User: The target is N-alpha-acetyltransferase 15, the NatA auxiliary subunit: MPAVSLPPKENALFKRILRCYEHKQYRNGLKFCKQILSNPKFAEHGETLAMKGLTLNCLGKKEEAYELVRRGLRNDLKSHVCWHVYGLLQRSDKKYDEAIKCYRNALKWDKDNLQILRDLSLLQIQMRDLEGYRETRYQLLQLRPAQRASWIGYAIAYHLLEDYEMAAKILEEFRKTQQVN

The starting nanobody, numbered sequentially like the target, is: EVQLVESGGGLVQPGGSLRLSCAASGRIFSLFPMAWFRQAPGQEREFVAGIGFNGINTLYADSVRGRFTNSRDNSKNTLYLQMNSLRAEDTAVYYCAAGSPLLGRVSPDPEQYAYWGQGTLVTVSS

Backbone model:
Amino acid sequence: MPAVSLPPKENALFKRILRCYEHKQYRNGLKFCKQILSNPKFAEHGETLAMKGLTLNCLGKKEEAYELVRRGLRNDLKSHVCWHVYGLLQRSDKKYDEAIKCYRNALKWDKDNLQILRDLSLLQIQMRDLEGYRETRYQLLQLRPAQRASWIGYAIAYHLLEDYEMAAKILEEFRKTQQVN
Amino acid sequence: EVQLVESGGGLVQPGGSLRLSCAASGRIFSLFPMAWFRQAPGQEREFVAGIGFNGINTLYADSVRGRFTNSRDNSKNTLYLQMNSLRAEDTAVYYCAAGSPLLGRVSPDPEQYAYWGQGTLVTVSS
């Protein structure tokens, strides 16, 4: 059981790393990674290592990124963060089959993660896995049934399968929920 | 709208088994979370089992967990309740219910379900 838990201070820093990545503030994200990893108690924290690697990949340091992410995974094999990050690296290398495998592993540990499901759906389109796309969009609709985008995405899935009647029926079902409730 | 018709009720001895079916029509069955409720004489309607859109999210009342299995077949627009190890306290009218598509996950609250069948009587008696 090599996974290391972060206490509240370091966990707050980890949340900042996530936000920095989302806002493309890569150098700031690396500073927060250093604050966690420079403490010997957390130097091998799997999710921080993975996020550092992902950030370095965005800065063009691909070989170092892979080393850090693989190390992060060895330290935390049951982390959806580590698997998702490894998948994002594989996607950036256009290894789409491997990226999908990583996303599916990530979903084993967080089965309803919206961001991973969205990333999976985009790769399914790129790989022309239209049946898989429909299944992924169905799960997204189940998780966020009040969001317009969920209904549109599911209808698009049927449209892409050339089932235009079902696509129209799905949108009509959405309209009914907006009128009655 | 959604029309629900239950079948499979009847008289059974304690320890026996029954399988209830609920046929749905009228709308896209796969978009509706589904549930079974039951009502014994003089009692309030009680949640029995629920199952989400894709059949993965399941919820069971504690009184039936391990004895009843709720399942759905979206290709046949049918909800099933396999009832094993039946007891006298399982005697009730069993109702199939469908929730709003906005109710993406199942709920034990009967007010979350807009569509109801007419019920099928299950009697467990020696």

Expert: All structures and binding effects discussed here are computed, not measured.

User: What does F53M/L102A do? The nanobody's Phe53, in CDR2, lies against target Tyr138, Leu141 and Gln142, with a backbone hydrogen bond to Tyr138. Its Leu102, in CDR3, touches target Thr177.

Expert: This candidate is predicted to bind better and becomes the best design so far. Both replacements keep those contacts, and framework Asn74 gains a hydrogen bond to target Tyr138. Less bulk may let the loops settle closer, though neither mutation can be credited alone.

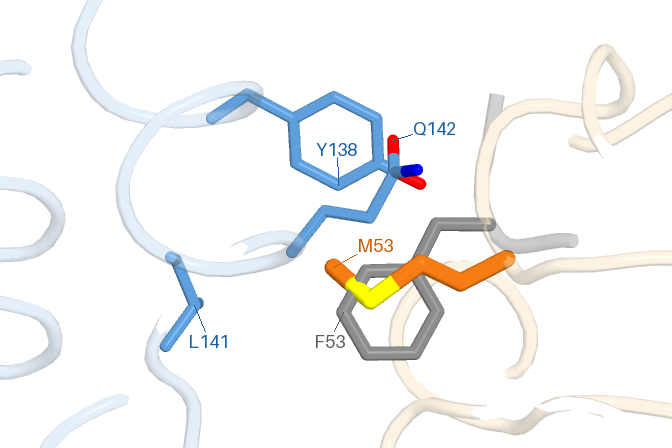
F53M beside target Tyr138, Leu141 and Gln142, with the old side chain gray, the new one orange and target residues blue. In every panel, a dashed line is a polar contact in that particular model; only those that persist from model to model count as bonds in the text.

User: And F32L/P101A? In CDR1, Phe32 grazes target Glu173, while CDR3's Pro101 rests on target Trp151.

Expert: Predicted affinity is about unchanged, so neither is kept. Leu32 still grazes Glu173, and Ala101 only brushes target Thr177. The pose shifts, and the nanobody's Arg27 trades its salt bridge with target Glu173 for one with Asp163. Gains and losses may cancel.

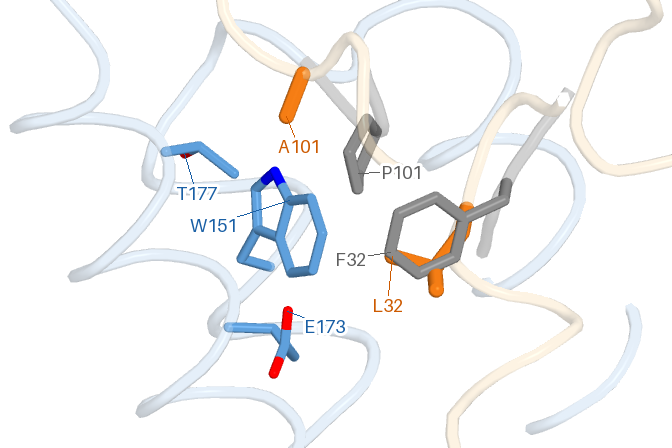
P101A and F32L with target Trp151, Glu173 and Thr177.

User: What about R27G/G104H? CDR1's Arg27 pairs with target Glu173, near the like-charged Lys176. CDR3's Gly104 skims target Pro145.

Expert: It scores below the best design so far, and cannot be placed reliably on the target. Glycine cannot form the salt bridge, which may matter, but the added histidine could also contribute.

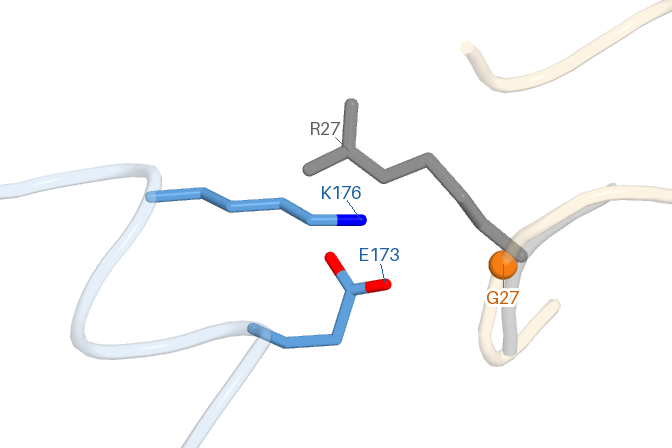
R27G with target Glu173 and Lys176.

User: How does M53V/N57D/A102Y fare? Met53 covers target Tyr138, Leu141 and Gln142, CDR2's Asn57 brushes Gln142, and Ala102 meets target Thr177.

Expert: The calculation strongly disfavors it and finds no dependable binding mode. Valine may lack methionine's reach, or tyrosine may be awkwardly large, and the new negative charge is another suspect.

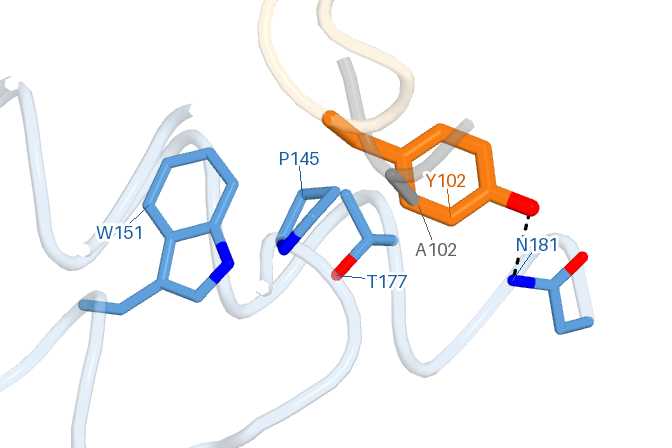
A102Y with target Pro145, Trp151, Thr177 and Asn181.

User: What happens with G99Q/P101A, both in CDR3? Gly99 has no lasting target contact, and Pro101 rests on target Trp151.

Expert: Predicted affinity increases, and both are carried forward. Ala101 stays on Trp151, while Gln99 makes no stable contact. The nanobody's Arg27 leaves target Glu173 and Lys176 to pair with Asp163 and lean on Met166, and Leu31 takes over target Ile170 from Ile28. Escaping the lysine's charge could help, but the same switch brought no gain with F32L/P101A, so contacts alone don't explain this.

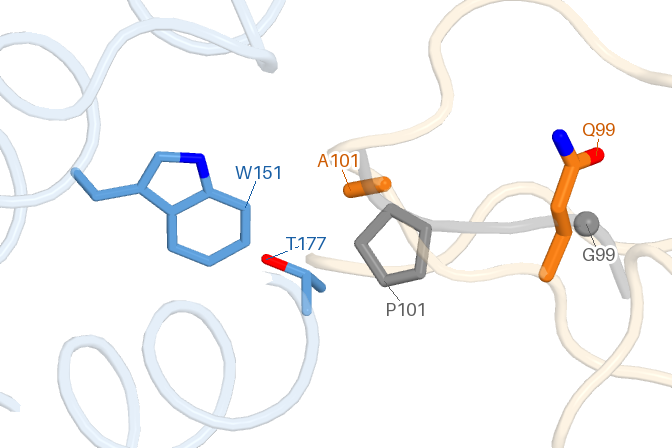
P101A and G99Q with target Trp151 and Thr177.

User: And R27E/N54F? Arg27 now engages target Asp163 and Met166, and CDR2's Asn54 touches target Tyr138.

Expert: It is expected to be a much weaker binder, with an uncertain placement. Glutamate would probably repel the aspartate that arginine attracts, and phenylalanine might crowd Tyr138.

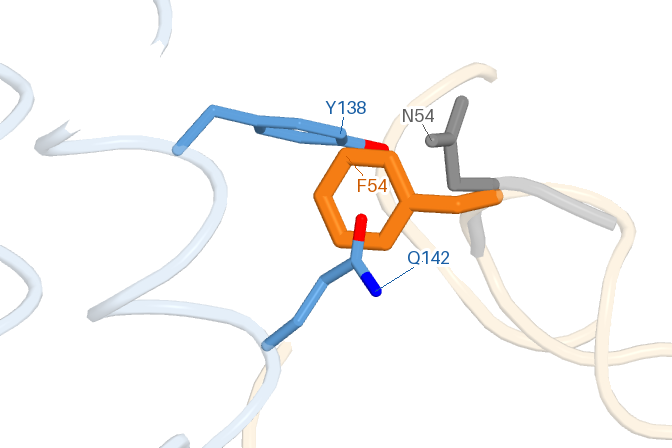
N54F overlaid on the earlier design's pose, with target Tyr138 and Gln142.

User: What about I28R/Y115F? CDR1's Ile28 lies along target Met166, Lys169 and Glu173. CDR3's Tyr115 lightly touches target Glu173 and Lys176.

Expert: Predicted affinity decreases sharply, and no trustworthy complex emerges. Arginine would put a positive charge beside Lys169, where isoleucine offers a compact nonpolar surface. That is a plausible cause, though the lost tyrosine hydroxyl may count too.

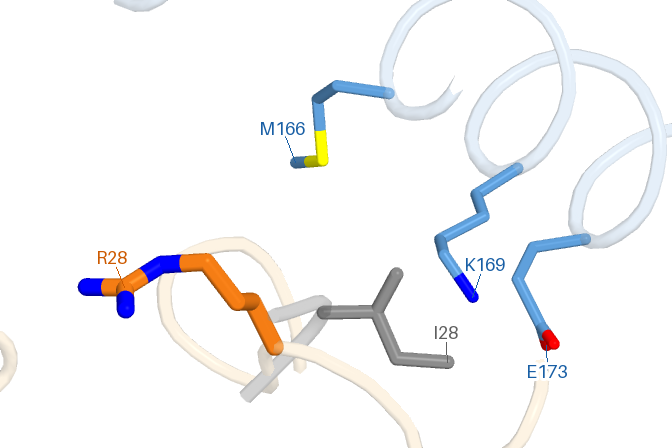
I28R overlaid on the earlier design's pose, with target Met166, Lys169 and Glu173.

User: How does F32I/G104L do? Phe32 now sits against target Glu173, and Gly104 skims target Pro145.

Expert: It scores far below the best design so far, and its position on the target is unresolved. Both candidates that enlarge Gly104 fare worse, suggesting that this spot needs glycine's small size or flexibility, although each carries a second mutation.

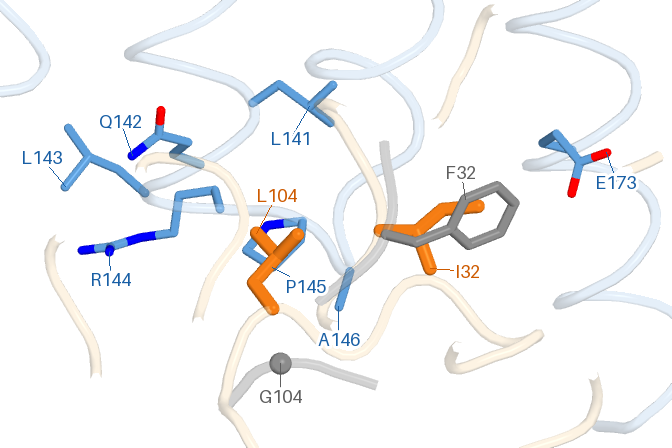
G104L and F32I overlaid on the earlier design's pose, with target Leu141 through Ala146 and Glu173.

User: And R27Y/L31I, both in CDR1? Arg27 pairs with target Asp163, and Leu31 nestles among target Trp151, Tyr154, Ile170 and Glu173.

Expert: This pair is predicted to bind far worse, without a reliable docking position. Tyrosine gives up the salt bridge, and isoleucine, which branches nearer the backbone, may fit the largely hydrophobic pocket less well than leucine.

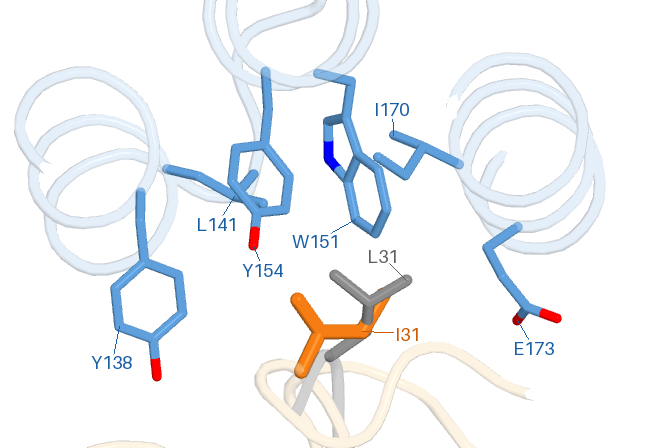
L31I with target Tyr138, Leu141, Trp151, Tyr154, Ile170 and Glu173.

User: What does N54E/A102S do? Asn54 touches target Tyr138, and Ala102 touches target Thr177.

Expert: It is strongly disfavored by the calculation, which leaves the binding mode in doubt. Both mutations add polarity at contact points, so the cost of shedding water from a carboxylate or hydroxyl may go unrepaid.

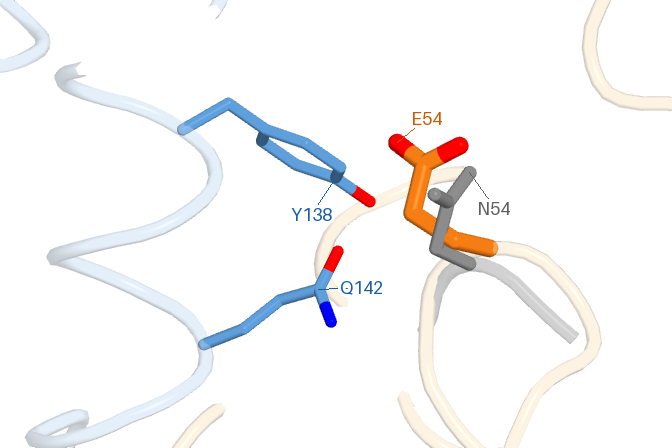
N54E overlaid on the earlier design's pose, with target Tyr138 and Gln142.

User: What about G52N/A101P/E111S? Neither CDR2's Gly52 nor CDR3's Glu111 contacts the target consistently, and Ala101 lies on target Trp151.

Expert: It is expected to be a stronger binder and becomes the best design so far. Asn52 brushes target Gln142, the restored Pro101 spans target Trp151 and Thr177, and Ser111 stays clear. The nanobody's Arg27 gains a salt bridge with target Glu165, and Asn54 reaches Gln142, although Met53 loses its packing against target Tyr138. The added contacts may outweigh that loss, but no single mutation is isolated.

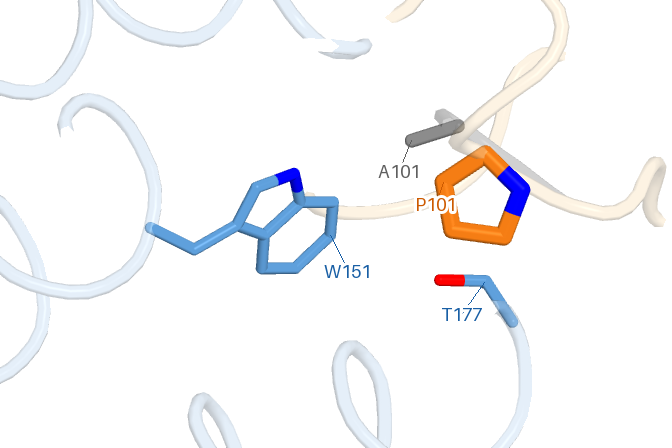
A101P with target Trp151 and Thr177.

User: And P33I/P101A? CDR1's Pro33 has no regular target contact, while Pro101 spans target Trp151 and Thr177.

Expert: The calculation favors it, so both mutations are kept. Ile33 makes no lasting contact, and Ala101 only grazes target Pro145. However, the nanobody's Ala102 now reaches target Trp151 and Phe174, and Met53 regains Tyr138. Its Ile28 loses target Met166, and Phe32 loses Glu173. Removing two prolines may let the loops fit the aromatic surface better, though both proline and alanine at 101 appear in improved candidates.

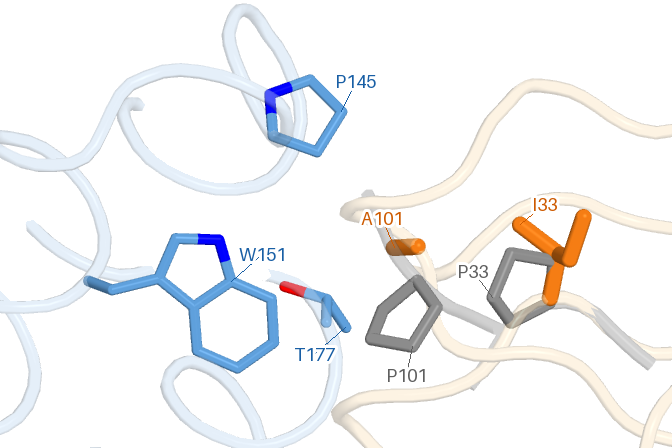
P101A and P33I with target Pro145, Trp151 and Thr177.

User: How does G26S/S30D fare in CDR1? Gly26 has no stable target contact. Ser30 lies against target Tyr138 and hydrogen-bonds to it through the backbone.

Expert: Predicted affinity decreases. Ser26 stays clear and Asp30 keeps serine's contacts, but the nanobody's Met53 and Asn74 both lose their hydrogen bonds to Tyr138. Some packing is gained elsewhere, including Leu31 against target Leu141, yet it apparently cannot offset the disturbed network around the tyrosine.

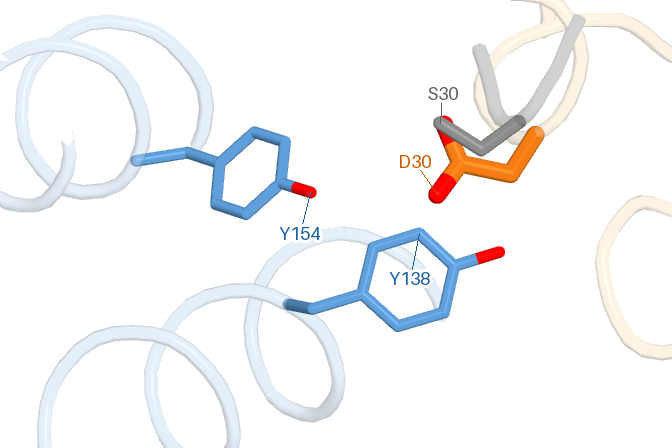
S30D with target Tyr138 and Tyr154.

User: What about A101F/A102Y/L103S in CDR3? Ala101 grazes target Pro145, Ala102 meets target Trp151, Phe174 and Thr177, and Leu103 touches Thr177.

Expert: It is predicted to bind much worse. Phe101 reaches target Gln142 and Pro145, while Tyr102 swaps Trp151 for target Ala146. Ser103 loses contact, and Met53's backbone bond to target Tyr138 disappears. The large rings may prop the nanobody away from more useful contacts.

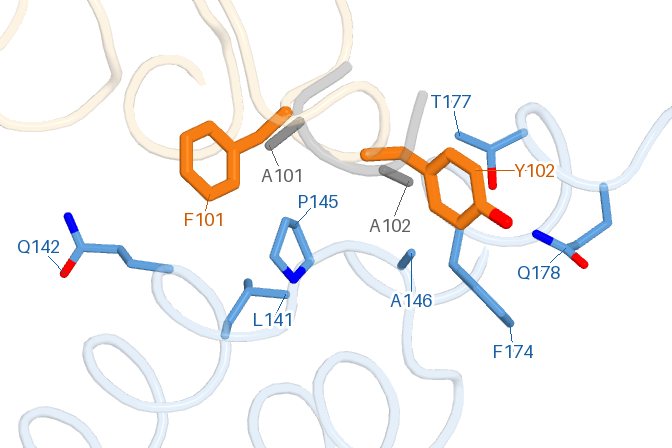
A102Y and A101F with target Leu141, Gln142, Pro145, Ala146, Phe174, Thr177 and Gln178.

User: And S100P/A101G/Y115F, also in CDR3? Ser100 lightly touches target Trp151 and Thr177, Ala101 grazes target Pro145, and Tyr115 brushes target Lys176.

Expert: It scores below the best design so far. Pro100 settles on Thr177, Gly101 skims Pro145 and Trp151, and Phe115 loses contact. The nanobody's Asn52 presses closer to target Gln142, but Leu103 leaves Thr177 and Met53 loses its packing against target Tyr138. Proline and glycine may reshape the loop at its neighbors' expense.

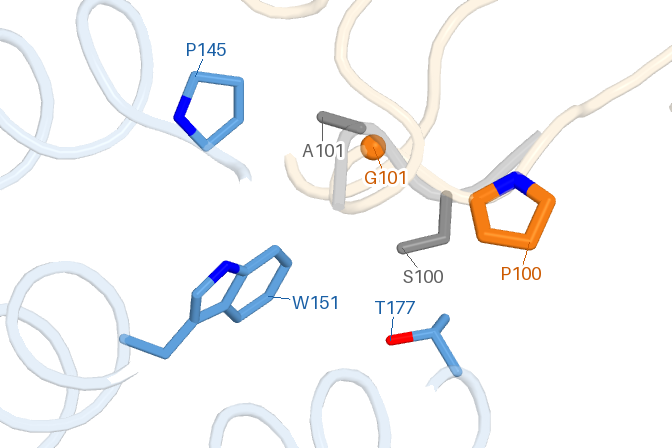
S100P and A101G with target Pro145, Trp151 and Thr177.

User: Which design is best overall?

Expert: The one carrying P33I/G52N/F53M/G99Q/P101A/L102A/E111S is predicted to bind far better than the start, with a confidently modelled interface. Its sequence is: EVQLVESGGGLVQPGGSLRLSCAASGRIFSLFIMAWFRQAPGQEREFVAGINMNGINTLYADSVRGRFTNSRDNSKNTLYLQMNSLRAEDTAVYYCAAQSAALGRVSPDPSQYAYWGQGTLVTVSS

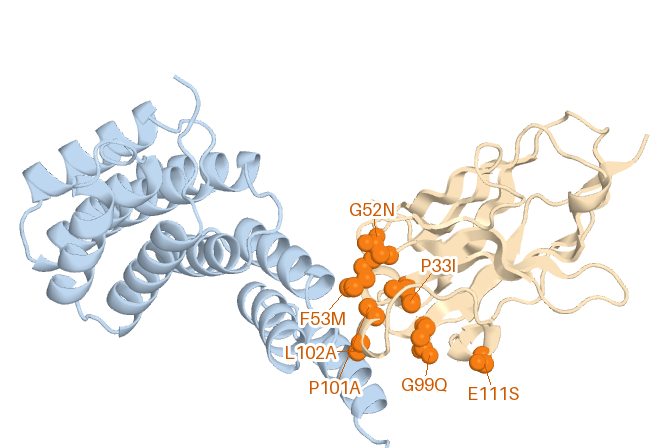
The final complex, with the target pale blue, the nanobody pale orange and side chains that differ from the start as orange spheres.

User: What does this target want from a binder?

Expert: In CDR1, the predictions favor a positive Arg27 facing target Asp163, a nonpolar Ile28 along target Lys169 and Glu173, and Leu31 in the pocket formed by target Trp151, Tyr154, Ile170 and Glu173.

They also favor hydrogen bonds to target Tyr138 from the nanobody's Asn74 and the backbones of Ser30 and Met53. The flexible methionine covers target Leu141 and Gln142 too, and the neutral, polar Asn54 hydrogen-bonds to Gln142. In CDR3, a small, nonpolar Ala102 suits target Trp151, Phe174 and Thr177, with Leu103 also against Thr177.

The calculation disfavors candidates that replace Arg27, introduce charge at nanobody positions 28, 30 or 54, put aromatic rings at 101 or 102, or enlarge Gly104. Because every candidate combines mutations, these single-position preferences remain inferences.